# A nanobody on the helices of a ferritin-like protein

The starting design is a nanobody that rests its three binding loops, CDR1, CDR2 and CDR3, against the helices of a Ferritin/DPS domain-containing protein from Betaproteobacteria. Every structure and every effect described here comes from computational prediction, not measurement.

Target sequence: MSRKTRAAEINIGISDKDRTKIAEDMIRQLVEGHEAVVRTARAIFPLADTASDEPTADLLTQRLQIHEKTAWMLRSLLA

Starting nanobody: QVQLVESGGGLVQAGGSLRLSCAASESISSIFAMGWFRQAPGPEREFVATIIIDTGRTYYRNSVKGRFTISRDNAKNTVYLQMNNMKPEDTAVYYCAAGGGGYSSRAREYDYWGQGTQVTVSS

Predicted complex (target, then binder):
Amino acid sequence: MSRKTRAAEINIGISDKDRTKIAEDMIRQLVEGHEAVVRTARAIFPLADTASDEPTADLLTQRLQIHEKTAWMLRSLLA
Amino acid sequence: QVQLVESGGGLVQAGGSLRLSCAASESISSIFAMGWFRQAPGPEREFVATIIIDTGRTYYRNSVKGRFTISRDNAKNTVYLQMNNMKPEDTAVYYCAAGGGGYSSRAREYDYWGQGTQVTVSS
Repeated sequence: MSRKTRAAEINIGISDKDRTKIAEDMIRQLVEGHEAVVRTARAIFPLADTASDEPTADLLTQRLQIHEKTAWMLRSLLA
Repeated sequence: QVQLVESGGGLVQAGGSLRLSCAASESISSIFAMGWFRQAPGPEREFVATIIIDTGRTYYRNSVKGRFTISRDNAKNTVYLQMNNMKPEDTAVYYCAAGGGGYSSRAREYDYWGQGTQVTVSS
């Protein structure tokens, strides 16, 4: 078995299971990012509400909706 | 085609408590969010509370925080609204809603609605 076999072994890079694991790890990182935004928006919301800053409170509500739903959809890919 | 049925409405004195239930015709485990809206005499349904089904994270209208609690029981396909320290301004028809809305005070984000249950708070 010659250099062709060693070259073929070198060319065998990432397996399908490894590619799936890498993709799932990237999805988990995206979920964590969306959850961080959710945590931040939830912490800020009372400040906007107390200041009667309705445009900011409305924007925070819209962002919460987006990130909560995006995280939910991403989590469903891992199930 | 999720069907939602509210129950538990009725008459309660100010300061009293009432618990609403919303039974879904199908499993709620695949539903993103469920919540409660209410309508007093007037044109708009007012957001009360929502729960994100898979995380259990809750969102409340500011005027009900600390008095109302939304919860879910996935095994029974049911969402609850526990209403404590009720006030006359809580008087309304309460509607259960389900869909893809997430945290939202906007009724348009919910795809499925119940028929409503009357809640009346006397002083």

Numbering runs sequentially along each chain, not by an antibody scheme. In CDR1, Phe32 lies against target Glu68, Lys69 and Trp72. In CDR2, Asp54 forms a salt bridge with target Arg75, Arg57 pairs with target Glu35 and Glu68, and Tyr59 covers target Arg42, Leu64 and Glu68. In CDR3, the backbones of Gly100 and Gly101 hydrogen-bond to target Lys69 and Gln65 respectively, while Tyr103 meets target Thr61 and Leu64.

A script makes each design by mutating the best nanobody so far, called the incumbent.

## The aromatic contacts and their neighbours

Problem: Binder Ile31 only grazes target Trp72, while Phe32 rests on Glu68, Lys69 and Trp72. What does I31M/F32N do?

Solution: It scores far below the starting design, and the nanobody cannot be placed reliably. The likelier cause is the small, polar asparagine, which cannot cover a tryptophan and the carbon stem of a lysine as a phenyl ring does.

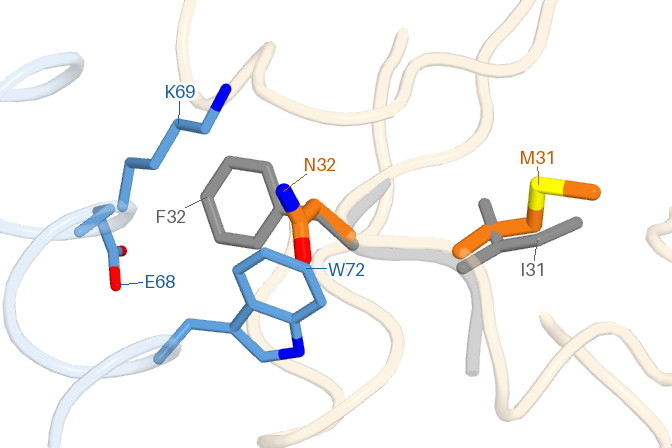
I31M/F32N is overlaid on the earlier pose, with old side chains in gray, new ones in orange, and target Glu68, Lys69 and Trp72 in blue. Only one of the repeated predictions is pictured each time, with dashes for its possible hydrogen bonds; the text goes by what most predictions agree on, which may be fewer bonds.

Problem: Binder Tyr59 contacts target Arg42 and Leu64 and hydrogen-bonds to Glu68, and Tyr103 covers Thr61 and Leu64. How does Y59R/Y103L fare?

Solution: Predicted binding is greatly reduced, with no dependable pose. Both rings around target Leu64 are gone, and the new arginine may be repelled by target Arg42.

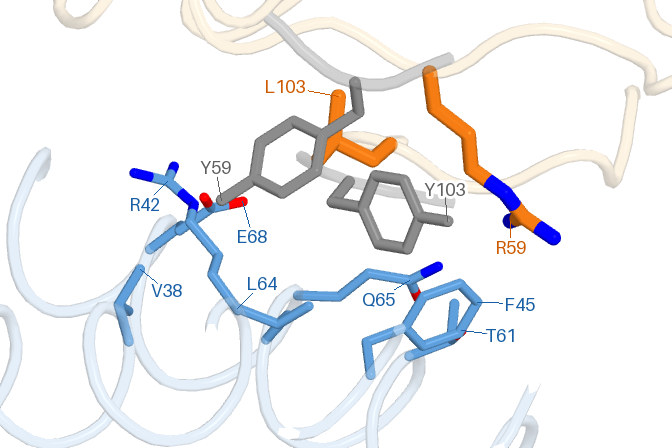
Y59R/Y103L is shown with target Arg42, Thr61, Leu64 and Glu68.

Problem: Y59Q/G101H replaces the same Tyr59 along with the glycine whose backbone bonds to target Gln65. What follows?

Solution: The pair is predicted to diminish binding sharply, and the placement is uncertain. Glutamine can hydrogen-bond but lacks a broad ring, and histidine may crowd a loop that runs close to the helix.

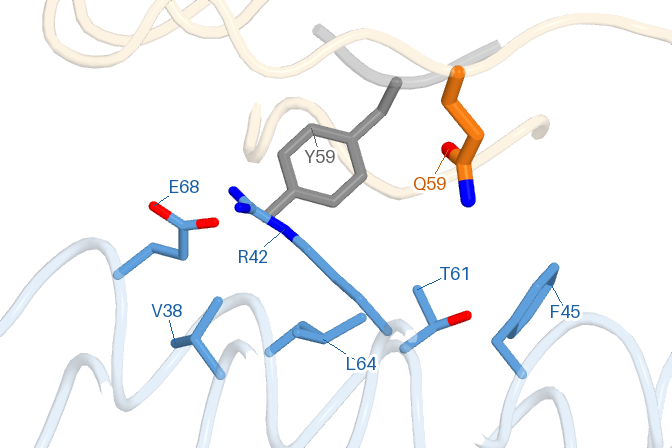
Y59Q appears beside target Arg42, Leu64 and Glu68.

Problem: What happens when F32M/Y59H changes both the ring on target Trp72 and the ring on target Leu64?

Solution: The design scores below the incumbent, though less drastically than the preceding ones. Its pose is also unresolved. Hydrophobic methionine and aromatic histidine perhaps preserve part of what the original residues offer.

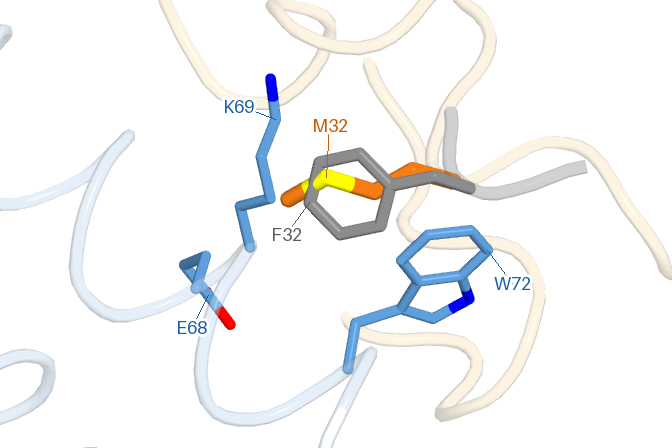
F32M is drawn with target Glu68, Lys69 and Trp72.

Problem: Y59F/Y103G removes the hydroxyl that bonds to target Glu68 and the whole side chain lying on target Thr61 and Leu64. Where does it score?

Solution: Far below the incumbent, without a trustworthy arrangement of the chains. A lost hydrogen bond, lost packing and a floppier CDR3 could each contribute.

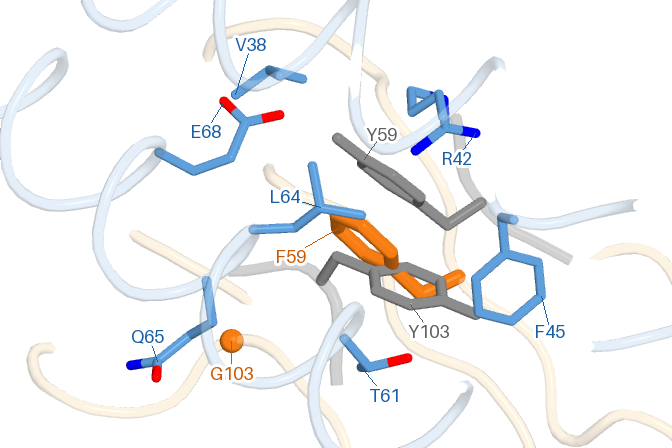
Y59F/Y103G is seen near target Thr61, Leu64 and Glu68.

Problem: Binder Thr58 bonds to target Arg42 through its backbone, and Tyr103 sits on Thr61 and Leu64. What comes of T58V/Y103I?

Solution: Predicted binding is improved, and this design becomes the incumbent. Val58 keeps the backbone bond, which needs no side-chain hydroxyl. Ile103 still covers target Thr61 and Leu64 and adds packing and a backbone bond to Gln65, while binder Glu109 loses its bond to that glutamine. A closer seating of CDR3 may explain the gain, but neither mutation is tested alone.

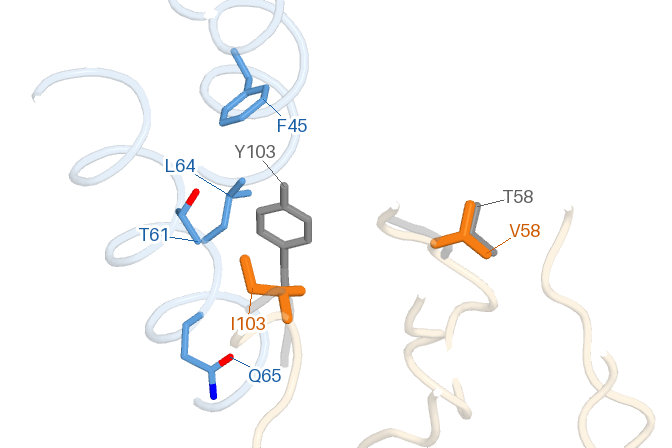
T58V/Y103I is shown with target Phe45, Thr61, Leu64 and Gln65.

## CDR1 and the surface around target Trp72

Problem: Binder Phe32 spans target Glu68, Lys69 and Trp72, and Val58 holds the backbone bond to Arg42. How does F32L/V58A compare?

Solution: It scores below the incumbent. Leu32 reaches target Lys69 and Trp72 but not Glu68, which binder Ile52 now touches, and Ala58 retains the backbone bond. The smaller side chains probably fill the interface less fully.

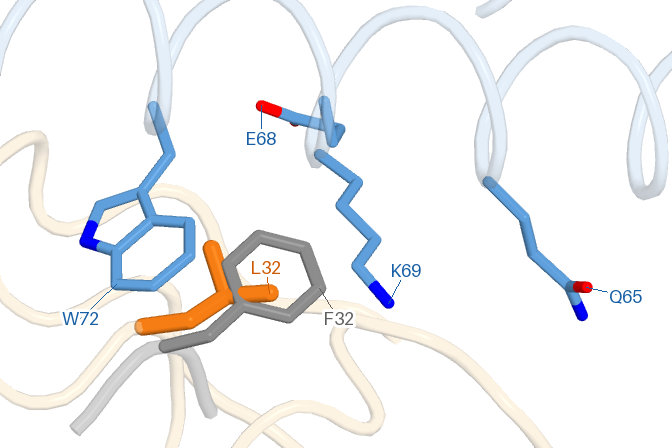
F32L appears with target Gln65, Glu68, Lys69 and Trp72.

Problem: F32Y/G101E adds a hydroxyl to the ring on target Trp72 and an acid where glycine bonds to target Gln65. What is the effect?

Solution: Predicted binding is much reduced, and no clear pose emerges. The hydroxyl may be costly to bury, while glutamate may strain the loop or be repelled by target Glu68.

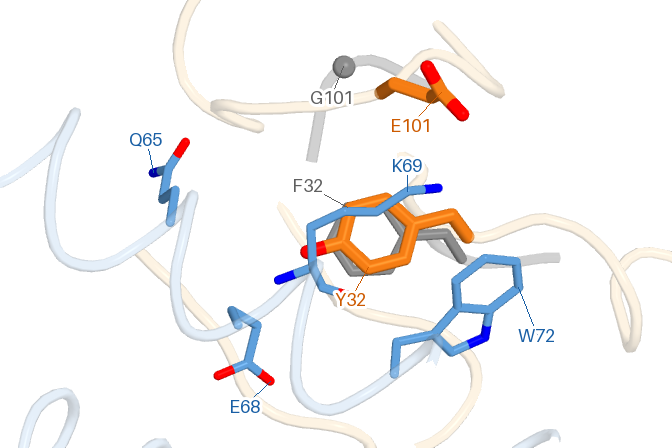
F32Y/G101E is drawn beside target Gln65, Glu68, Lys69 and Trp72.

Problem: Suppose the same change at Phe32 accompanies replacement of Ile103, which contacts target Thr61, Leu64 and Gln65. How does F32Y/I103Y do?

Solution: This design also scores far below the incumbent and cannot be positioned with confidence. The starting design accommodates Tyr103, so suspicion falls on Tyr32.

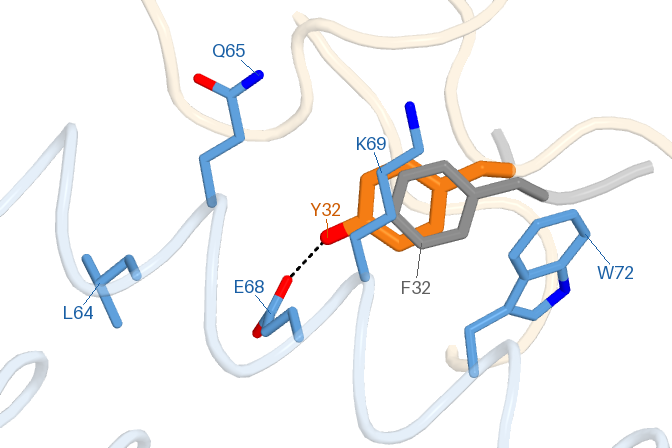
F32Y is seen with target Glu68, Lys69 and Trp72.

## CDR2, CDR3 and the charged side chains

Problem: In the incumbent, Tyr59 hydrogen-bonds to target Arg42 and Glu68, and the Val58 backbone bonds to Arg42. What does V58I/Y59F change?

Solution: It is predicted to diminish binding greatly, leaving the contacts undefined. Both designs with Phe59 fare poorly, suggesting that these target charges need a polar partner, although the bulkier Ile58 may share the blame.

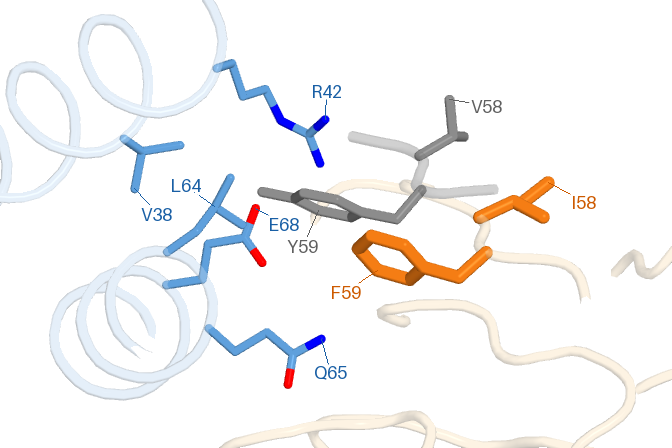
V58I/Y59F is shown near target Val38, Arg42, Leu64 and Glu68.

Problem: F32H/Y59R alters the ring against target Trp72 and the tyrosine linking target Arg42 and Glu68. Which way does the prediction move?

Solution: Predicted binding is steeply reduced, with no settled placement. Histidine offers a smaller, more polar face than phenylalanine. Arginine could pair with target Glu68, but may bring its charge too near Arg42.

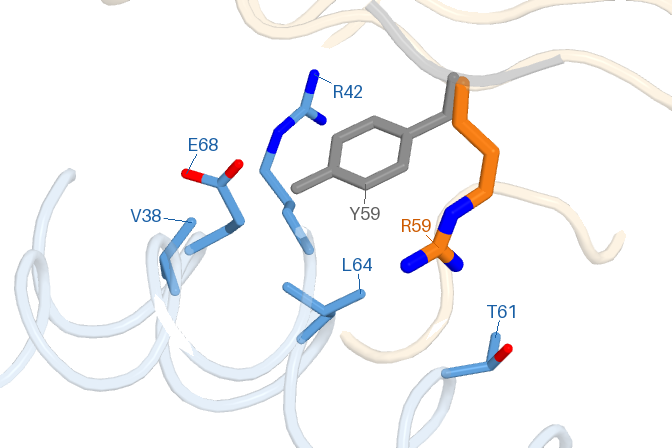
Y59R is overlaid on the earlier pose beside target Arg42, Leu64 and Glu68.

Problem: Binder Asp54 makes a salt bridge with target Arg75, and Gly101 bonds to Gln65. What about D54S/G101A?

Solution: It scores far below the incumbent. Ser54 merely brushes target Trp72 and Arg75, and Ala101 only skims Lys69. A new salt bridge from binder Lys65 to target Asp49 apparently cannot repay the lost charge pair and backbone bond.

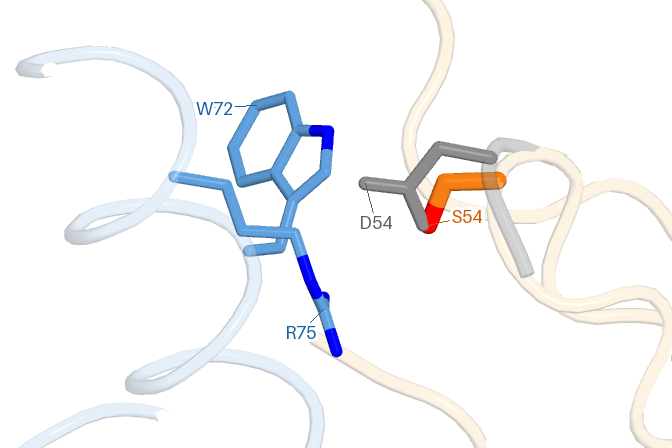
D54S appears with target Trp72 and Arg75.

Problem: Binder Tyr59 bonds to target Arg42 and Glu68, while Ile103 lies on Thr61, Leu64 and Gln65. How does Y59W/I103Y turn out?

Solution: The pair is predicted to boost binding and is carried forward in the new incumbent. Trp59 settles on target Phe45, Thr61 and Leu64, a largely nonpolar patch suited to its broad ring. Tyr103 takes over the hydrogen bonds to target Arg42 and Glu68, lies against Leu64, Gln65 and Glu68, and keeps the backbone bond to Gln65. The positions seem to trade jobs, so the benefit may depend on having both mutations.

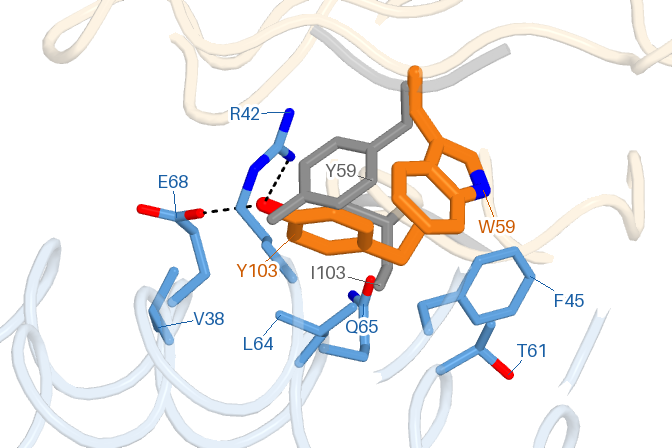
Y59W/I103Y is drawn with target Arg42, Phe45, Thr61, Leu64 and Glu68.

Problem: With Trp59 on target Phe45, Thr61 and Leu64, and Tyr103 bonded to target Arg42 and Glu68, what does W59L/Y103L do?

Solution: Predicted binding is greatly reduced. Leu59 retains only target Phe45, and Leu103 only Glu68. Binder Gly101 loses its bond to target Gln65, though binder Arg106 gains a salt bridge with target Asp58. Leucine cannot replace the tyrosine's hydroxyl and appears too small to cover the tryptophan's patch.

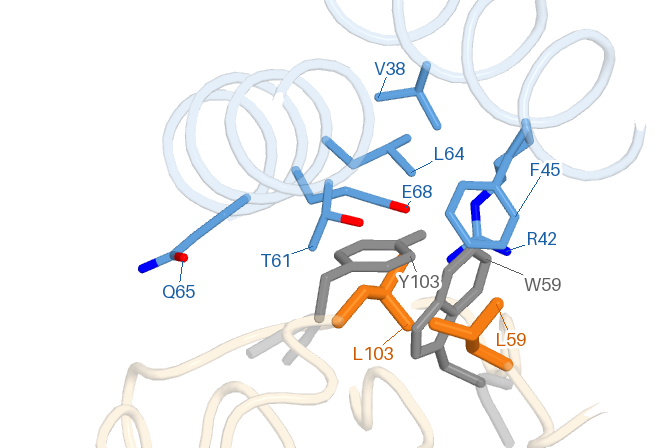
W59L/Y103L is seen beside target Arg42, Phe45, Leu64 and Glu68.

## Along the helix from target Gln65 to Trp72

Problem: Binder Ile52 and Phe32 both touch target Glu68, and Phe32 extends to Lys69 and Trp72. What results from F32I/I52R?

Solution: The design scores far below the incumbent, and its pose is unreliable. Despite the nearby acid, arginine may be too long for this space, and branched isoleucine probably substitutes poorly for a flat ring.

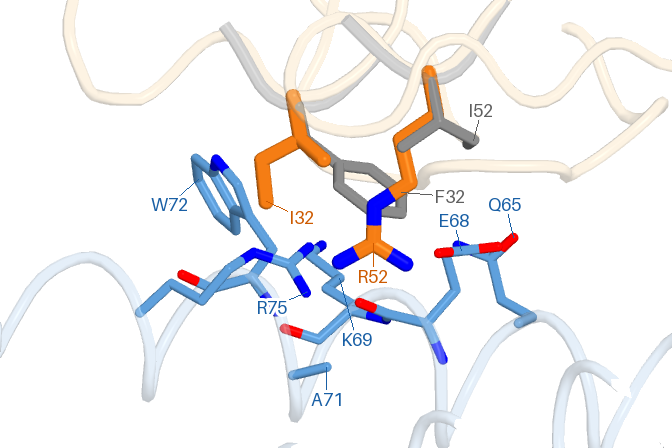
F32I/I52R is overlaid on the earlier pose with target Glu68, Lys69, Trp72 and Arg75.

Problem: Binder Ser30 and Ile31 make only glancing contact with target Trp72. How does S30Q/I31T score?

Solution: Far below the incumbent, with no convincing placement. Such light contacts do not explain the loss. These residues may instead help shape CDR1.

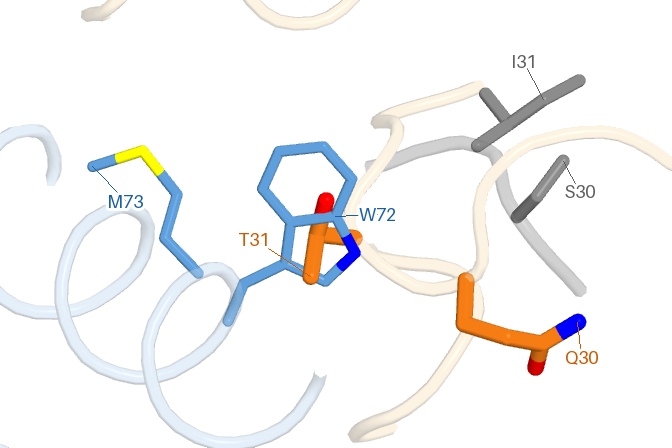
S30Q/I31T is overlaid on the earlier pose near target Trp72 and Met73.

Problem: F32H/Y103F keeps rings at both positions, changing the one on target Trp72 and the one bonded to target Arg42 and Glu68. What is the outcome?

Solution: The mutations are predicted to diminish binding severely, and the complex is poorly defined. Phe103 lacks the hydroxyl for those bonds, and His32 has appeared in another poor design, so either could be responsible.

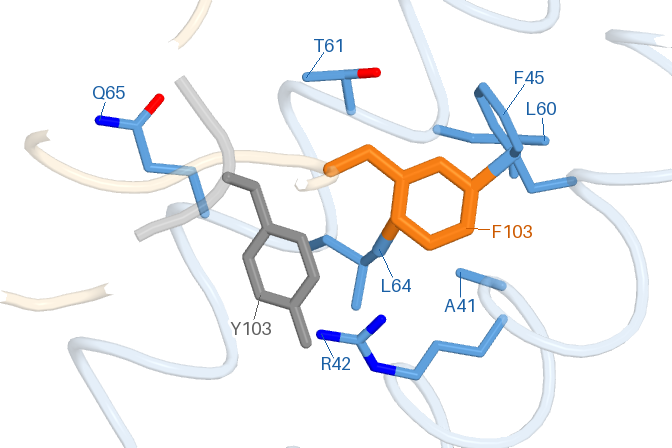
Y103F is shown with target Arg42, Phe45, Leu64 and Gln65.

## The whole interface

The best design carries T58V/Y59W, with position 103 back at its original tyrosine. It scores far above the starting design, and its interface is predicted with moderate confidence.

Final nanobody: QVQLVESGGGLVQAGGSLRLSCAASESISSIFAMGWFRQAPGPEREFVATIIIDTGRVWYRNSVKGRFTISRDNAKNTVYLQMNNMKPEDTAVYYCAAGGGGYSSRAREYDYWGQGTQVTVSS

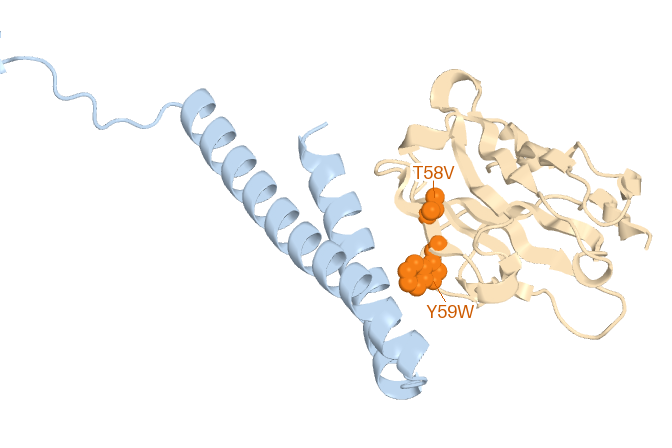
The final complex has the target in pale blue, the binder in pale orange, and the T58V/Y59W side chains as orange spheres.

The predictions favor a binder that combines broad nonpolar packing on target Phe45, Thr61 and Leu64 with a tyrosine hydroxyl at target Arg42 and Glu68. Trp59 and Tyr103 divide this work best among the pairs tried. Phenylalanine is favored at binder position 32, against target Lys69 and Trp72: every design replacing it scores lower, although each carries another mutation too.

Around these rings, the favored design keeps acidic Asp54 for target Arg75, basic Arg57 for target Glu35 and Glu68, nonpolar Ile52 against target Glu68, and polar Asn62 for target Asp49. Backbone bonds join Val58 to target Arg42, and Gly100 and Gly101 to target Gln65.

The predictions argue against shrinking both binder residues 59 and 103, leaving neither as tyrosine, adding a side chain at 101, or putting arginine at 52 or 59. They also counsel care with Ser30 and Ile31, since a residue that hardly meets the target is not necessarily free to change.